Side-chain changes in a nanobody against a Brachyspira TPR protein

The target was a TPR repeat-containing protein from Brachyspira, possibly a single domain of it: MNNSIDNIKDMFHQADKLFQNKNYSEAKDIYLSILDISKDKYDNIKCFAQIAECSFHKKDFDNTLLYYNKSFDLEAIPDNILRLINICFTLKHFDLTLHYIKLLIETIKKLEHQYNNSSVFLPYYEEAVSFLRILSDNLGNNEAKDYLEKIEK

The starting binder was this nanobody (VHH), numbered sequentially: QGQLVESGGGLVQPGGSLRLSCADAGDYFSRSLIAWYRQAPGKERELVARIFSFGLTGYADFVKGRFTISRDNAKSTLYLQMNSLKPEDTAMYYCARLDLWPTEPPYFYWGQGTRVTVSA

All structures and changes in binding described here were predicted by computation, not measured.

1. Arg50Tyr, in the binder's CDR2, was computed to be favorable, and the variant became the template. Arginine had formed salt bridges with target Glu126 and Glu127. Tyrosine lay against both, hydrogen-bonded to Glu127 and kept the contact with target Pro123. Its broad ring may have compensated for the lost charge, although neighboring contacts were also gained and lost.

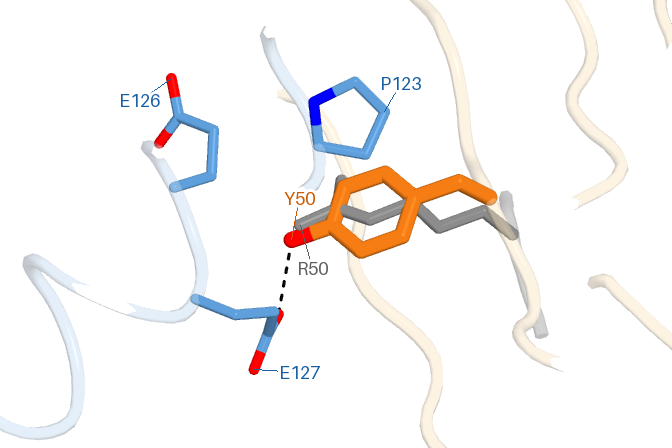
Arg50Tyr, with the old side chain in gray, the new one in orange, and target Pro123, Glu126 and Glu127 in blue. Here and below, any dashes link polar atoms that lie close in one sampled model; only those that persist from model to model count as bonds in the text.

2. Gly58Leu, also in CDR2, was computed to be strongly unfavorable. Glycine had only grazed target Glu127, and with leucine no reliable complex emerged. A bulky hydrocarbon probably fitted poorly beside that carboxylate.

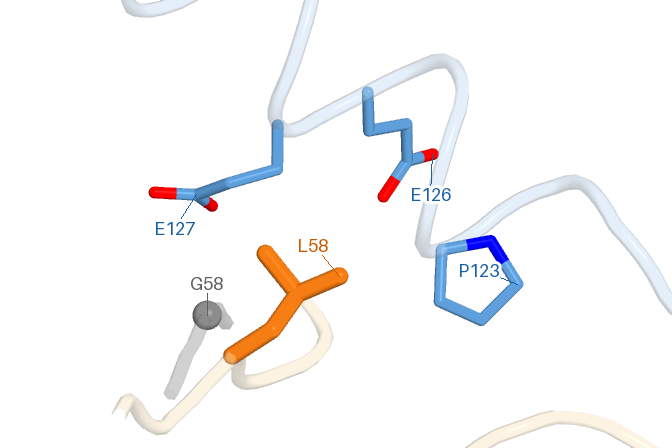
Gly58Leu near target Pro123, Glu126 and Glu127.

3. The CDR3 pair Leu100Ile/Pro105Leu was computed to be unfavorable. Binder Leu100 had nestled against target Pro78, Phe121 and Tyr124, whereas isoleucine reached Ile77 and Pro78 and left both aromatic rings. Position 105 still met target Tyr115. Isoleucine's different branching may have cost useful packing, but losing the rigid proline could also have mattered.

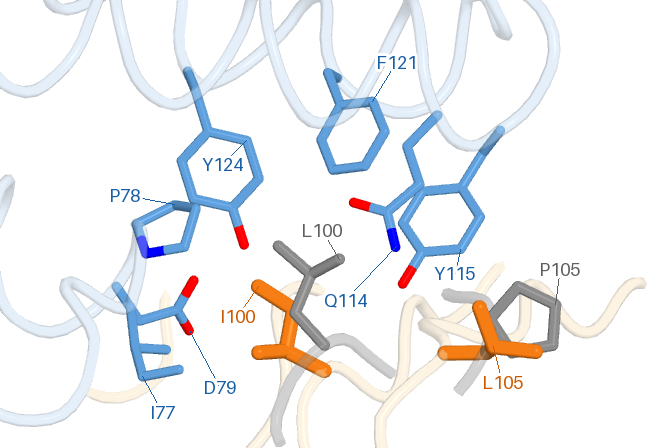
Leu100Ile/Pro105Leu with target Ile77, Pro78, Tyr115, Phe121 and Tyr124.

4. For Tyr50Met/Phe54Asp, the computed effect was strongly unfavorable. The mutations removed two CDR2 rings, one hydrogen-bonded to target Glu127 and the other resting on target Leu82 and Arg83. The variant could not be placed with confidence, perhaps because two neighboring supports were weakened together.

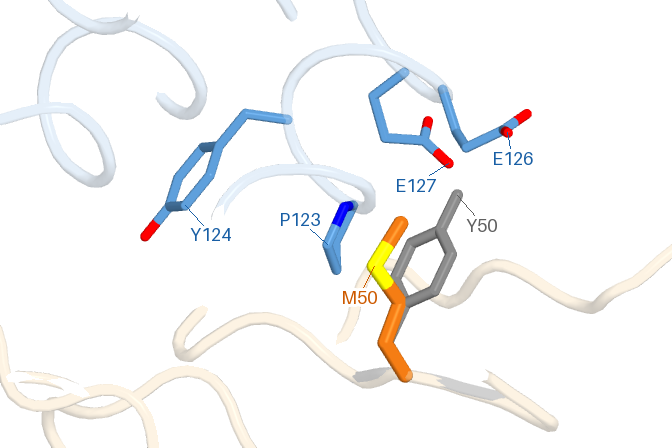
Tyr50Met, laid onto the template's pose, with target Pro123, Tyr124, Glu126 and Glu127.

5. Leu98Tyr, in CDR3, was computed to be unfavorable. Leucine had touched target Val120, Phe121 and Tyr124. Tyrosine instead met Val120 and Pro123 and hydrogen-bonded to the Val120 backbone. The new bond apparently did not repay the lost fit against the two aromatic residues.

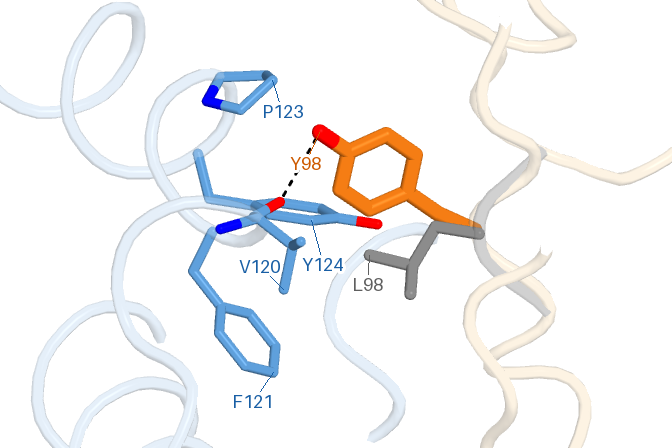
Leu98Tyr among target Val120, Phe121, Pro123 and Tyr124.

6. Phe52Ala/Phe54Leu gave a computed change that was highly unfavorable. Binder Phe52 had covered target Leu82, Pro123 and Tyr124, with Phe54 alongside on target Leu82 and Arg83. No dependable binding arrangement was found. Shrinking both side chains plausibly left too little surface to cover this largely nonpolar patch.

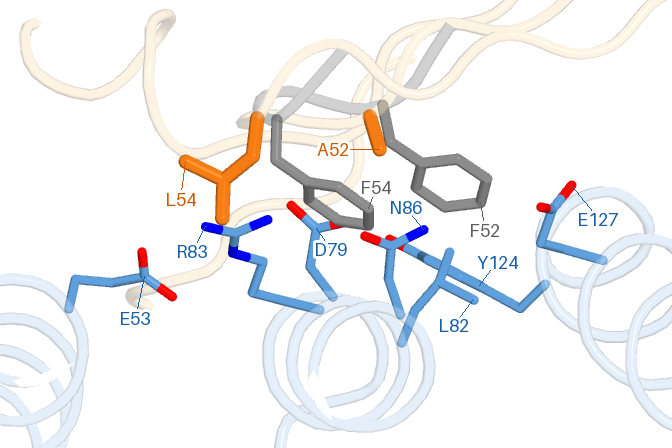
Phe52Ala/Phe54Leu with target Leu82, Arg83, Asn86 and Tyr124.

7. Tyr50Asn was computed to be strongly unfavorable. Asparagine still touched target Pro123 but lost the packing against Glu126 and Glu127, along with the hydrogen bond. Binder Ser53 gained a bond to target Asp79, while several nonpolar contacts elsewhere disappeared. Asparagine can donate hydrogen bonds, but it was probably too short to reach the glutamates.

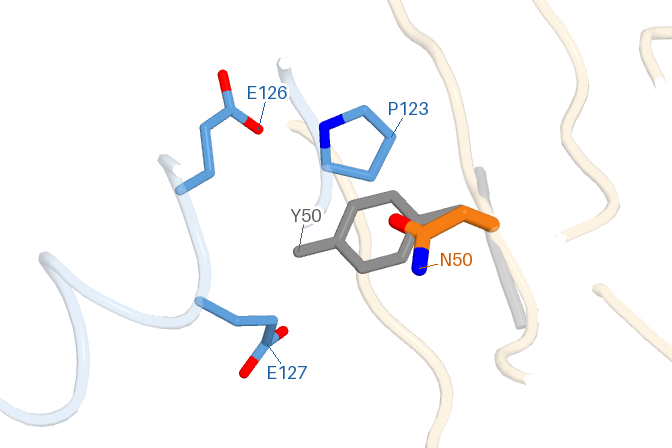
Tyr50Asn beside target Pro123, Glu126 and Glu127.

8. Combined as Phe52Val/Gly58Tyr, two CDR2 mutations were computed to be very unfavorable. They removed the ring lying on target Leu82, Pro123 and Tyr124 and added one where glycine had skimmed target Glu127. Lost packing and crowding were both plausible, and there was no trustworthy complex to distinguish them.

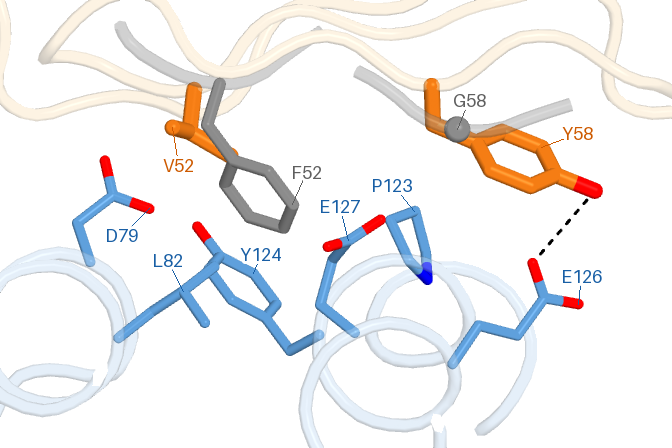
Phe52Val/Gly58Tyr with target Leu82, Pro123, Tyr124 and Glu127.

9. Phe54Tyr/Gly58Lys was computed to be strongly unfavorable. The binder's placement became uncertain, leaving the new contacts unknown. Lysine's charge might seem suited to target Glu127, but its length may have been hard to accommodate, as may the hydroxyl added near target Leu82 and Arg83.

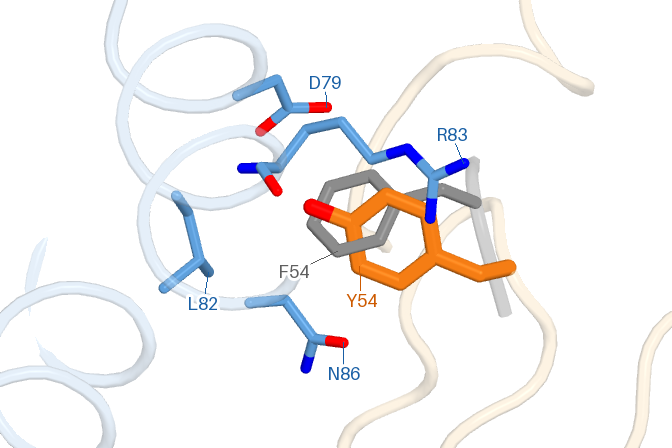
Phe54Tyr with target Asp79, Leu82, Arg83 and Asn86.

10. With Phe54Tyr/Pro105Leu, the computed outcome was highly unfavorable. The original residues had met target Leu82 and Arg83, and target Tyr115, respectively, and the variant yielded no convincing complex. Tyrosine makes the ring more polar and leucine frees the loop backbone, but neither mutation was tested alone.

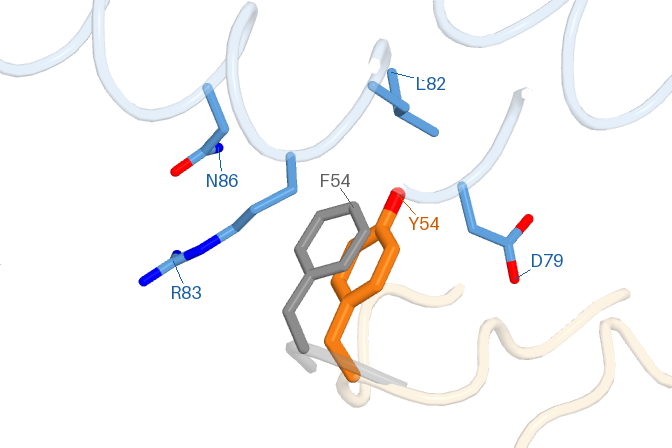
Phe54Tyr and the target residues Asp79, Leu82, Arg83 and Asn86.

11. Leu33Ile/Tyr50Phe was computed to be strongly unfavorable. Leu33, in the binder's CDR1, had rested on target Pro123 and Tyr124, while binder Tyr50 had hydrogen-bonded to target Glu127. The new interface could not be modelled reliably. Moving a branch point and removing a hydroxyl look conservative, yet either could have disturbed a close fit.

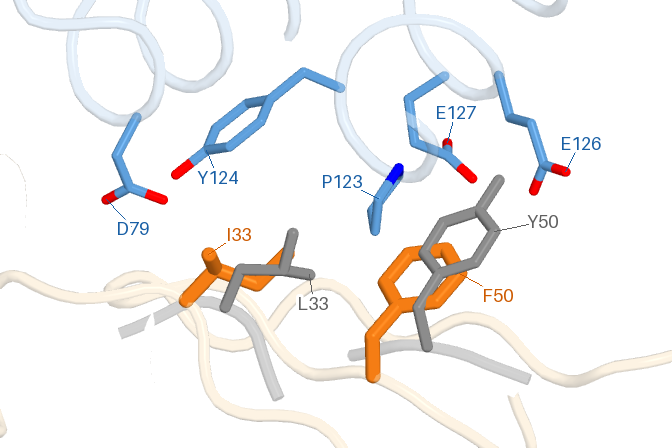
Leu33Ile/Tyr50Phe with target Pro123, Tyr124, Glu126 and Glu127.

12. On its own, Phe54Asp was computed to be unfavorable. Aspartate gave up the ring's packing on target Leu82 and Arg83 and made no lasting contact, even with the positively charged arginine. Binder Trp101 also lost contact with target Ile45 and Asn80. This spot seemed to reward nonpolar surface more than a complementary charge.

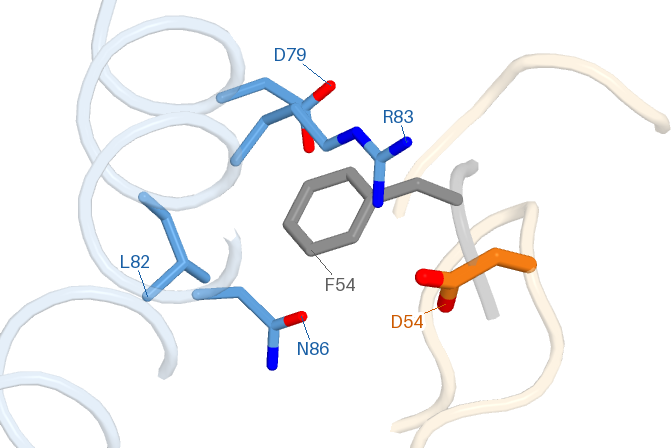
Phe54Asp near target Asp79, Leu82, Arg83 and Asn86.

13. The computed effect of Phe54Val/Glu104Asp was strongly unfavorable. Valine offered less surface to target Leu82 and Arg83, and aspartate retained the CDR3 negative charge that had sat near target Glu75. Lost ring packing would fit the other results at position 54, but no credible complex emerged and the two effects were not separated.

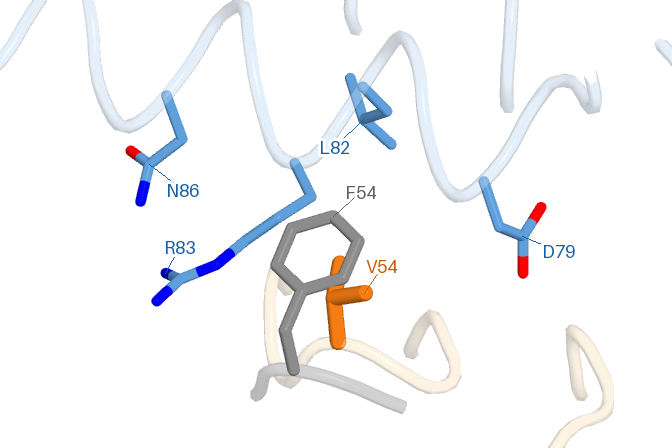
Phe54Val alongside target Asp79, Leu82, Arg83 and Asn86.

14. Tyr50Arg/Pro102Gly was computed to be favorable, and both mutations passed into the template. The restored arginine formed a salt bridge with target Glu127 and touched Pro123. In CDR3, proline's packing on target Tyr42 gave way to a hydrogen bond from the glycine backbone. Binder Tyr28 also gained contacts with target Tyr42, Asp43 and Lys46. A more flexible loop may have settled better, especially as arginine had trailed tyrosine in variant 1, but Pro102Gly was never tested alone.

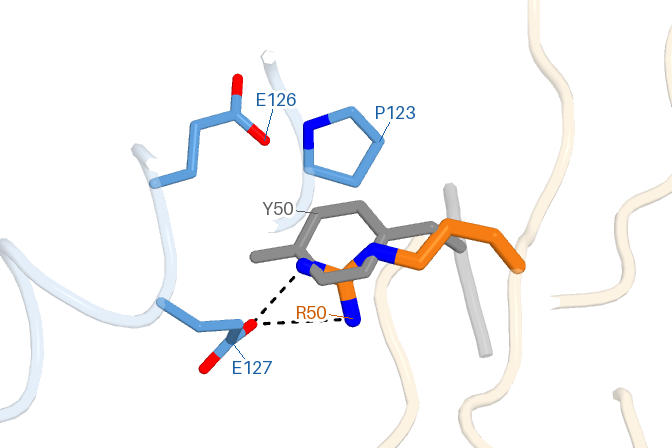
Tyr50Arg with target Pro123, Glu126 and Glu127.

15. In CDR1, Ser32Asn/Leu33His was computed to be very unfavorable. Serine had only brushed target Asp79, whereas leucine had sat against target Pro123 and Tyr124. The variant had no well-defined position on the target. A polar histidine may have suited that patch poorly, though the asparagine could have contributed.

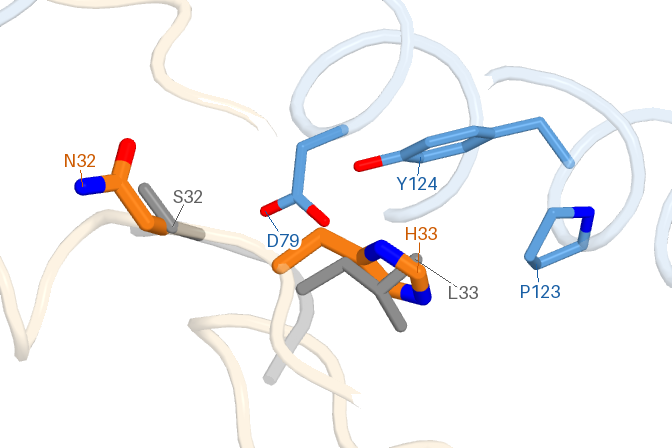
Ser32Asn/Leu33His near target Asp79, Pro123 and Tyr124.

16. Gly58Ser/Thr103Asp was computed to be favorable and was carried forward. Where glycine had made no steady contact, serine hydrogen-bonded to target Glu127, presumably being small enough to fit. Aspartate kept threonine's packing on target Tyr42 and added a hydrogen bond to it, despite lying near the like charge of target Glu75. Binder Arg50 regained its salt bridge with target Glu126, while binder Tyr28 lost its recent contacts. Either mutation, or both, could have supplied the gain.

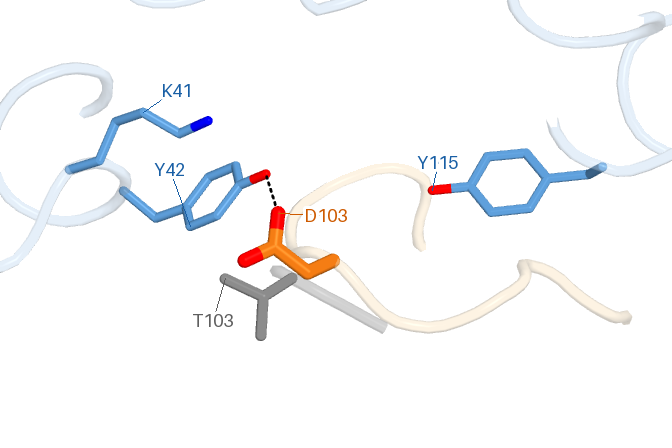
Thr103Asp with target Lys41, Tyr42 and Tyr115.

Variant 16 was the best design overall. It differed from the start by Gly58Ser/Pro102Gly/Thr103Asp, a combination computed to be strongly favorable, and its interface was predicted with confidence. Its sequence was: QGQLVESGGGLVQPGGSLRLSCADAGDYFSRSLIAWYRQAPGKERELVARIFSFGLTSYADFVKGRFTISRDNAKSTLYLQMNSLKPEDTAMYYCARLDLWGDEPPYFYWGQGTRVTVSA

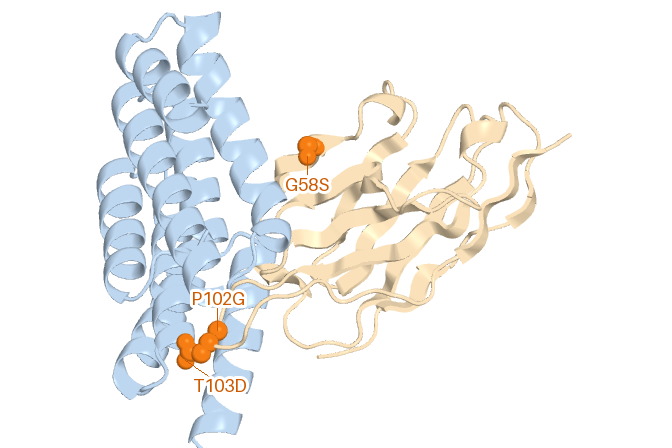
The whole final complex, with the target in pale blue, the binder in pale orange and side chains that differ from the start as orange spheres.

The predictions favored a binder with a closely fitted nonpolar core. Binder Leu33 and Phe52 covered target Pro123 and Tyr124, and binder Phe54 lay on target Leu82, Arg83 and Asn86. In CDR3, Leu98, Leu100, Pro105 and Pro106 together covered target Pro78, Tyr115, Val120, Phe121 and Tyr124, while binder Trp101 rested against target Tyr42, Ile45, Lys46 and Ile77.

Around that core, the predictions favored polar groups with suitable reach. Target Glu126 and Glu127 were best met by a long hydrogen-bond donor at binder position 50, either arginine or tyrosine. The best design added a small serine at 58 and engaged target Tyr42 through glycine at 102 and aspartate at 103. Predicted binding suffered with bulk at 58, a short side chain at 50, aspartate at 54 or tyrosine at 98. Paired mutations also argued against shrinking binder Phe52, and against even conservative-looking swaps among the core's leucines and phenylalanines.